Interviewer: The target is a MoaD/ThiS family protein.

Target sequence: MALVIFSSELQKFTGEERVEVSASTYRQLVDGILKRYPDMPPEEITEKAVSIDGMIIQDPLLDPVDENSEVHFLDRISGG

Starting nanobody, numbered sequentially along the chain: EVQLVESGGGLVQPGGSLRLSCAASGYTDSIDIMGWYRQAPGKGREFVAAISRSGIKYYADSVKGRFTISRDNSKNTVYLQMNSLRAEDTAVYYCAALDEDDDEFSYWGQGTQVTVSS

Computed backbone of the complex, before any changes:
């Protein structure tokens, strides 16, 4: 399972800093997170920057996520 | 099989608007993601926007704030509202669909030309 680390803004919806999610791609990962935290508006997570195994991914929709991947959702700095 | 039919392309001046439509027909029950890619002459196909069956929206950074994707699940149709068009938006726009069991887009439309020119 991939290890997901949530930004501070996302933790307002998750109540936890990290969770393990089974997914093969970014979109499956997001689907799994939204299913686990149904009160999270989808825009809160889809608009975050994402790092997969230390690499910032710009357009991640179908990017692969490995069984041992570490995925960070990062709060964006406005105006950027 | 799934067939995708785009419409709404055309010629528009910079700053103008167009609305693209893509209707899916055939065995659509397993389609999860529908979206748009575009290809300018001599360039690779690039992601534009996508929307899941549940309404989760994804945008390329280059189109955020200008393009809006929406979906009518009762008609299996996805829409792309393109505002504030620029010359660099000129491309053939392809509708694409992803089966829920796949990791890659498997179905592609024929493309519709969008030209932004003075």
């Amino acid at each position: 399972m991939a290890l997901v680390i949530f930004s501070s803004e996302l933790q307002k919806f998750t109540g936890e800093e990290r969770v393990e999610v089974s997914a093969s791609t970014y979109r499956q990962l997001v689907d799994g997170i939204l299913k686990r935290y149904p009160d999270m508006p989808p825009e809160e997570i889809t608009e975050k920057a994402v790092s997969i195994d230390g690499m910032i991914i710009q357009d991640p929709l179908l990017d692969p996520v490995d069984e041992n991947s570490e995925v960070h959702f990062l709060d964006r700095i406005s105006g950027g | 099989e799934v067939q995708l039919v785009e419409s709404g392309g055309g010629l528009v001046q910079p700053g103008g608007s167009l609305r693209l439509s893509c209707a899916a027909s055939g065995y659509t029950d397993s389609i999860d993601i529908m979206g748009w890619y575009r290809q300018a002459p001599g360039k690779g196909r690039e992601f534009v926007a996508a929307i899941s069956r549940s309404g989760i929206k994804y945008y390329a950074d280059s189109v955020k704030g200008r393009f809006t994707i929406s979906r009518d699940n009762s008609k299996n149709t996805v829409y792309l509202q393109m505002n504030s068009l620029r010359a660099e938006d000129t491309a053939v726009y392809y509708c694409a669909a992803l089966d829920e069991d796949d990791d890659e887009f498997s179905y592609w439309g024929q493309g519709t030309q969008v030209t932004v020119s003075s």

Designer: All structures and binding outcomes here are computed, and none has been tested experimentally.

Interviewer: The first mutant combines K57L and L98Q. K57, in CDR2, grazes target T46, and L98, in CDR3, rests against target R27. What happens?

Designer: It is predicted to bind better and becomes the parent sequence. L57 still grazes T46, while Q98 hydrogen-bonds to R27 and meets target L62. Binder A50 gains contact with target L61, and binder A60 and D61 with target D59, though binder D102 loses its backbone bond to R27. Neither change can take the credit yet.

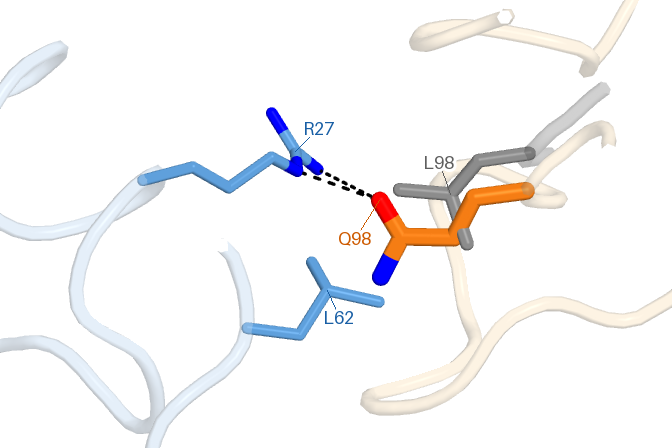
L98Q beside target R27 and L62, with the old side chain gray, the new one orange and target residues blue. Only one of the repeated predictions is pictured each time, with dashes for its possible hydrogen bonds; the text counts only contacts that most of the models share.

Interviewer: What about Y58F with Q98S? Y58, in CDR2, lies against target Y26, T46 and L61, and Q98 touches R27 and L62.

Designer: That scores far below the parent sequence, with no reliable bound pose. Phenylalanine lacks the hydroxyl and serine has less reach, so either might be responsible.

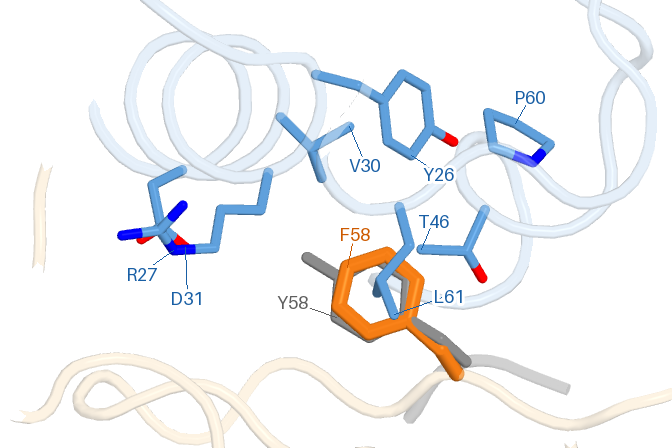
Y58F among target residues including Y26, T46 and L61.

Interviewer: Next are I56Y and D103L. I56, in CDR2, contacts target L34 and P42, and D103, in CDR3, sits against target T25.

Designer: Predicted binding is much worse, and the nanobody cannot be placed with confidence. Tyrosine may crowd a small hydrophobic patch, or leucine may be unsuited to the polar surface around T25.

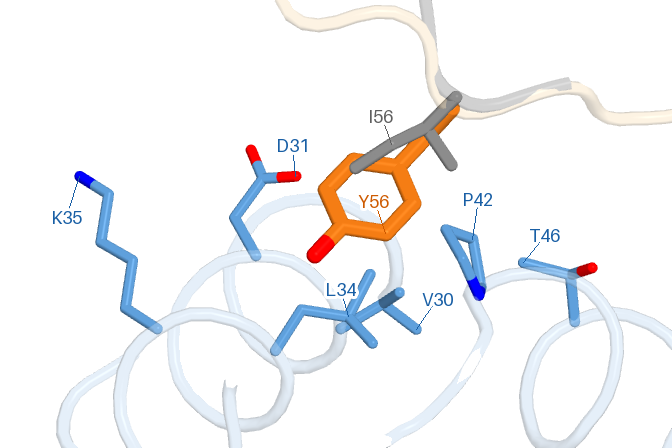
I56Y, overlaid on the parent sequence's pose, near target L34 and P42.

Interviewer: Suppose that aspartate beside target T25 changes alone, as D103E?

Designer: The mutant ranks lower. Glutamate keeps the charge but shifts to target S24, touching it and forming a hydrogen bond. The extra methylene probably carries the carboxylate past its best position.

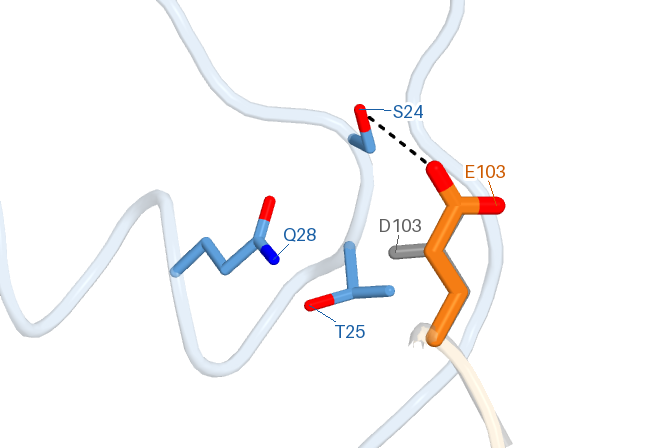
D103E with target S24, T25 and Q28.

Interviewer: How about E100R and E104V in CDR3? E100 only brushes target R27, and E104 target L62.

Designer: Together they are predicted to be very harmful, leaving no dependable pose. Such light contacts explain little. Removing both acids and adding an arginine near R27 may create repulsion or alter the loop's shape.

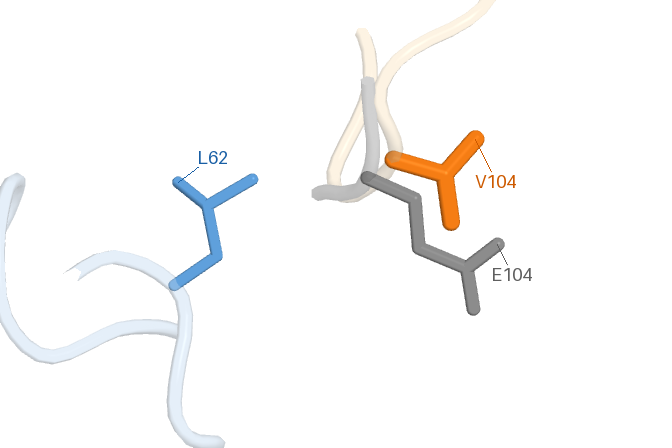
E104V, overlaid on the parent sequence's pose, near target L62.

Interviewer: Then come I56H, at the contact with target L34 and P42, and Q98V, at the contact with target R27 and L62.

Designer: This mutant ranks far lower, and its placement is uncertain. Histidine brings polarity to a hydrophobic patch, and valine is short and branched near the backbone. Either could be the cause.

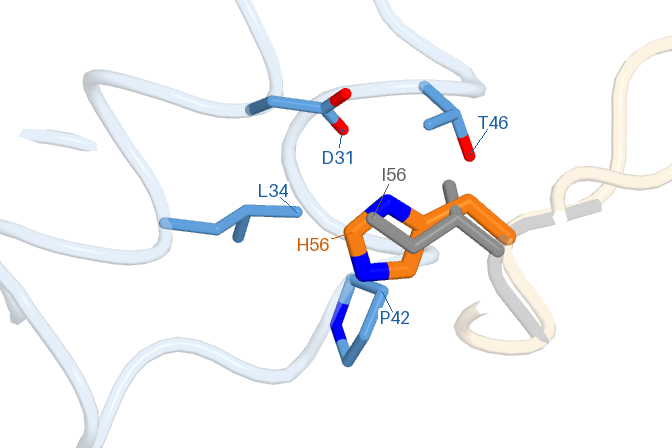
I56H near target D31, L34, P42 and T46.

Interviewer: And Q98L, restoring leucine where glutamine hydrogen-bonds to target R27 and touches L62?

Designer: It is predicted to boost binding, giving a new parent sequence. Leucine only skims R27 and L62, so the hydrogen bond appears dispensable, perhaps because it costs as much in desolvation as it returns. K57L is now the sole difference from the start, so it is predicted to be helpful by itself, though its faint contact doesn't explain why.

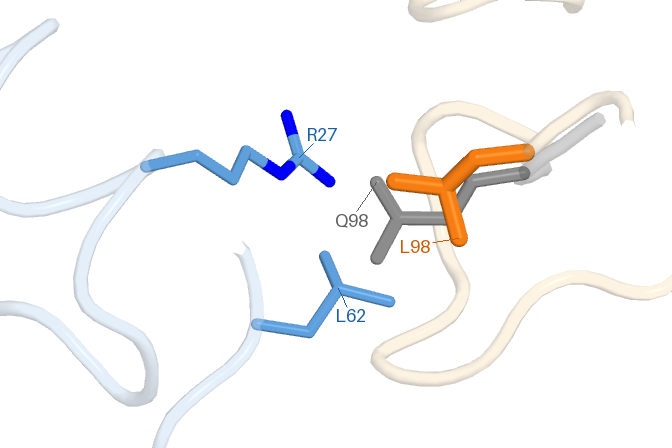
Q98L beside target R27 and L62.

Interviewer: Take I33L with R53I. I33, in CDR1, leans on target R27, while R53, in CDR2, has no lasting target contact.

Designer: The pair scores above the parent sequence, and both changes carry forward. L33 contacts target L61, binder Y58 picks up R27, and I53 makes no stable contact. Leucine may fit the hydrophobic center better, or losing an arginine may ease the approach to R27.

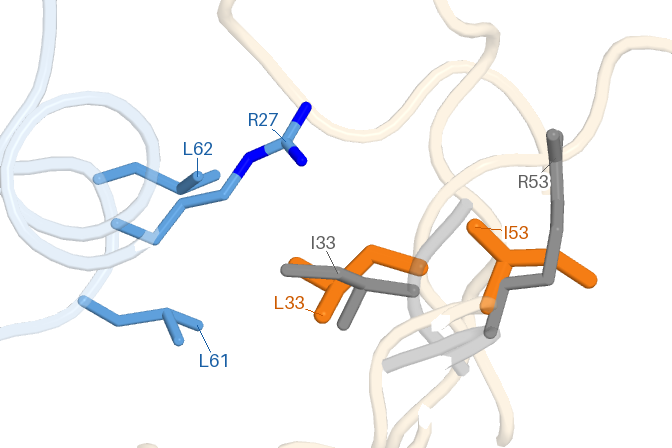
I33L and R53I, shown with target R27, L61 and L62.

Interviewer: What do L33N and L57N do? L33 rests on target L61, and L57 grazes target T46.

Designer: They are predicted to diminish binding sharply. Both asparagines touch the target only lightly. Binder A50 loses L61 and binder Y58 loses R27, although binder L98 and D102 engage R27. Polar amides probably cannot supply the hydrophobic character that one or both positions prefer.

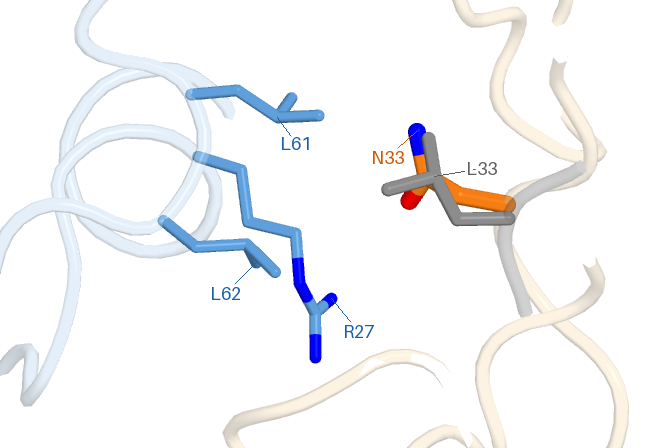
L33N near target R27, L61 and L62.

Interviewer: Now Y59F and L98S. Binder Y59, in CDR2, brushes target D59, and L98 skims target R27 and L62.

Designer: That is predicted to bind worse. F59 keeps its light contact, but S98 grazes only R27. Binder L33 and E100 gain contacts, while binder I56 leaves target P42 and binder D103 leaves target T25 and Q28. A smaller residue at 98 may let the interface shift, though Y59F could contribute.

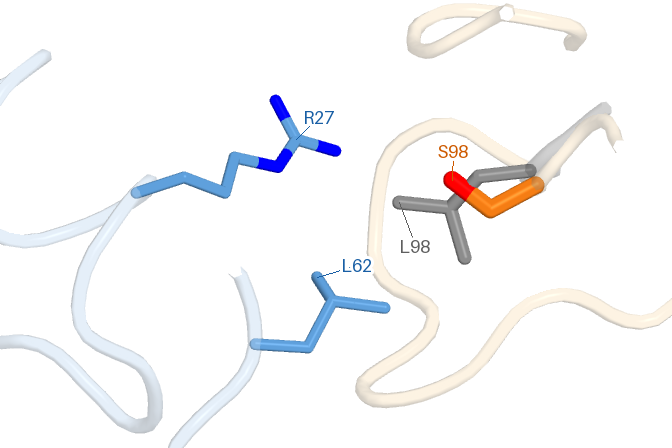
L98S beside target R27 and L62.

Interviewer: What if the leucine skimming target R27 and L62 grows instead, with L98F?

Designer: The mutant scores far below the parent sequence. The ring settles on L62 and binder L33 gains R27, but binder D103 loses target T25 and Q28, and binder F105 loses target L61. The added bulk seems to displace more useful CDR3 contacts.

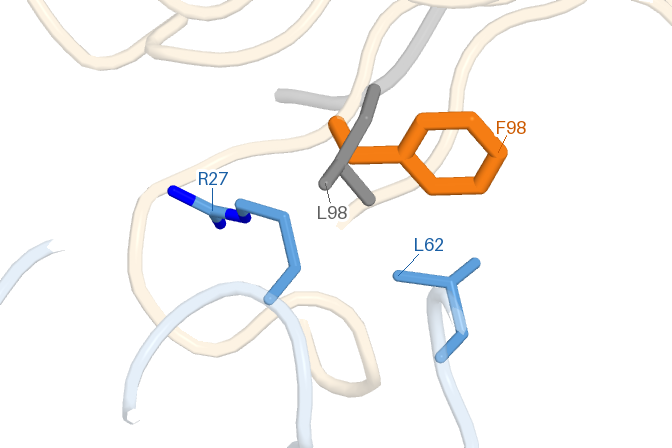
L98F beside target R27 and L62.

Interviewer: Consider D32Y with A50L. D32, in CDR1, forms a salt bridge with target R27, close to the like-charged target D31. A50, in CDR2, touches target L61.

Designer: They are predicted to be very harmful, and no convincing pose emerges. Tyrosine cannot make the salt bridge, and leucine may overfill the space beside L61. Their effects cannot be separated here.

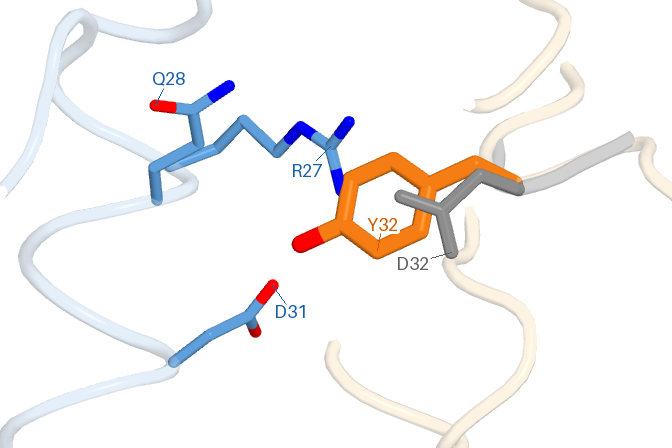
D32Y, overlaid on the parent sequence's pose, near target R27, Q28 and D31.

Interviewer: And L98I with F105M? L98 lightly touches target R27 and L62, and F105, in CDR3, covers target L61 and L62.

Designer: This ranks much lower. I98 presses on R27 and L62, and binder D102 bonds to R27 through the backbone. However, M105 holds only L62, and binder D103 loses its hydrogen bond to target Q28. Methionine may cover the leucines less well than a ring, or isoleucine's branching may shift the loop.

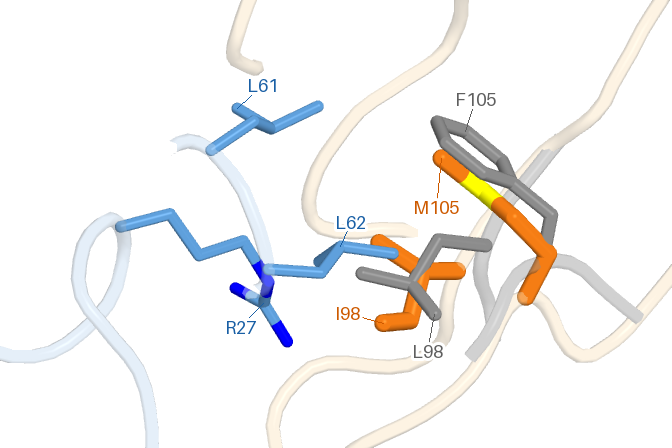
F105M and L98I with target R27, L61 and L62.

Interviewer: How do D32S and F105Y fare, at the salt bridge to target R27 and the contact with target L61 and L62?

Designer: The mutant is predicted to bind far worse, without a trustworthy pose. Serine gives up the charge, and tyrosine may bury a hydroxyl against the leucines. Both mutants lacking D32 fare badly, but each carries another change.

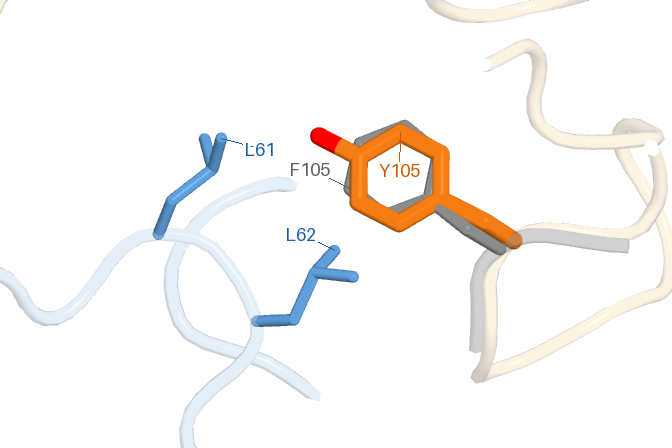
F105Y beside target L61 and L62.

Interviewer: What about D103Y? In this parent sequence, the aspartate touches target T25 and hydrogen-bonds to Q28.

Designer: Predicted binding falls steeply. Tyrosine lies against target S24 instead, while binder A50 loses target L61 and binder Y58 loses target R27. As with glutamate, a longer side chain ends up at S24, suggesting that this site needs a short polar one.

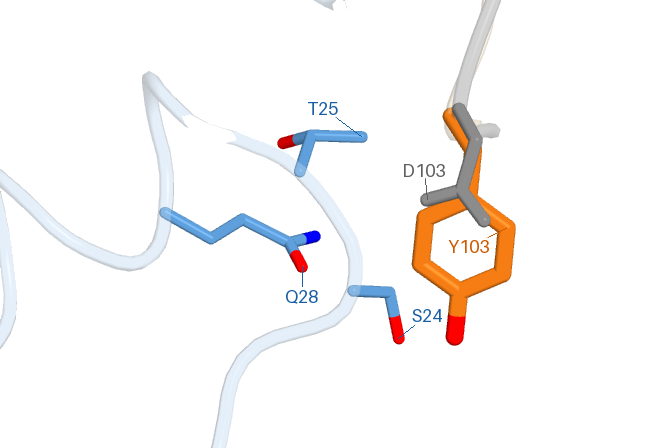
D103Y with target S24, T25 and Q28.

Interviewer: And Y58F alone, where the tyrosine now contacts target Y26, R27, T46 and L61?

Designer: It is predicted to be harmless, ranking about level, so the parent sequence stays. Phenylalanine keeps those contacts and adds target V30, while binder L33 gains R27. The ring seems to matter more than the hydroxyl. That points to Q98S as the earlier pair's problem, although the parent sequence was different then.

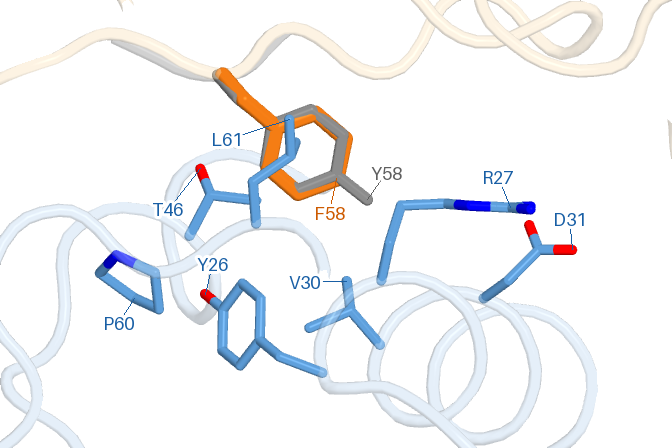
Y58F among target residues including Y26, R27, V30, T46 and L61.

Interviewer: Which design comes out on top?

Designer: The one carrying I33L, R53I and K57L. It is predicted to bind far better than the start, with a confidently modelled interface.

Final sequence: EVQLVESGGGLVQPGGSLRLSCAASGYTDSIDLMGWYRQAPGKGREFVAAISISGILYYADSVKGRFTISRDNSKNTVYLQMNSLRAEDTAVYYCAALDEDDDEFSYWGQGTQVTVSS

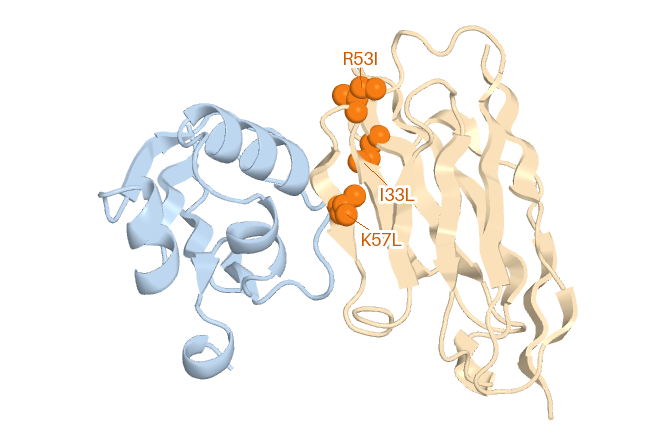
The final complex, with the target pale blue, the binder pale orange and side chains that differ from the start as orange spheres.

Interviewer: So what does this target want from a binder?

Designer: The predictions favor hydrophobic cover for target L61, supplied by binder L33, F47, A50, Y58 and F105, with F105 also reaching target L62. Position 58 accepts tyrosine or phenylalanine, and I56 covers target L34 and P42. Leucine is preferred at 98, and also at 57 despite little direct contact.

Around that center, they favor short acids. Binder D32 pairs with target R27, and binder D103 meets target T25 and Q28. In the framework, binder D61 hydrogen-bonds to target Q58 and D59 and forms a salt bridge with target R76, though no mutant tests it.

The clearest things to avoid are longer side chains at 103 and a bulky ring at 98. On weaker evidence from paired changes, the predictions also discourage removing the acids at 32, 100 and 104, enlarging A50, shrinking residue 98, replacing I56 or F105, and making 33 and 57 polar.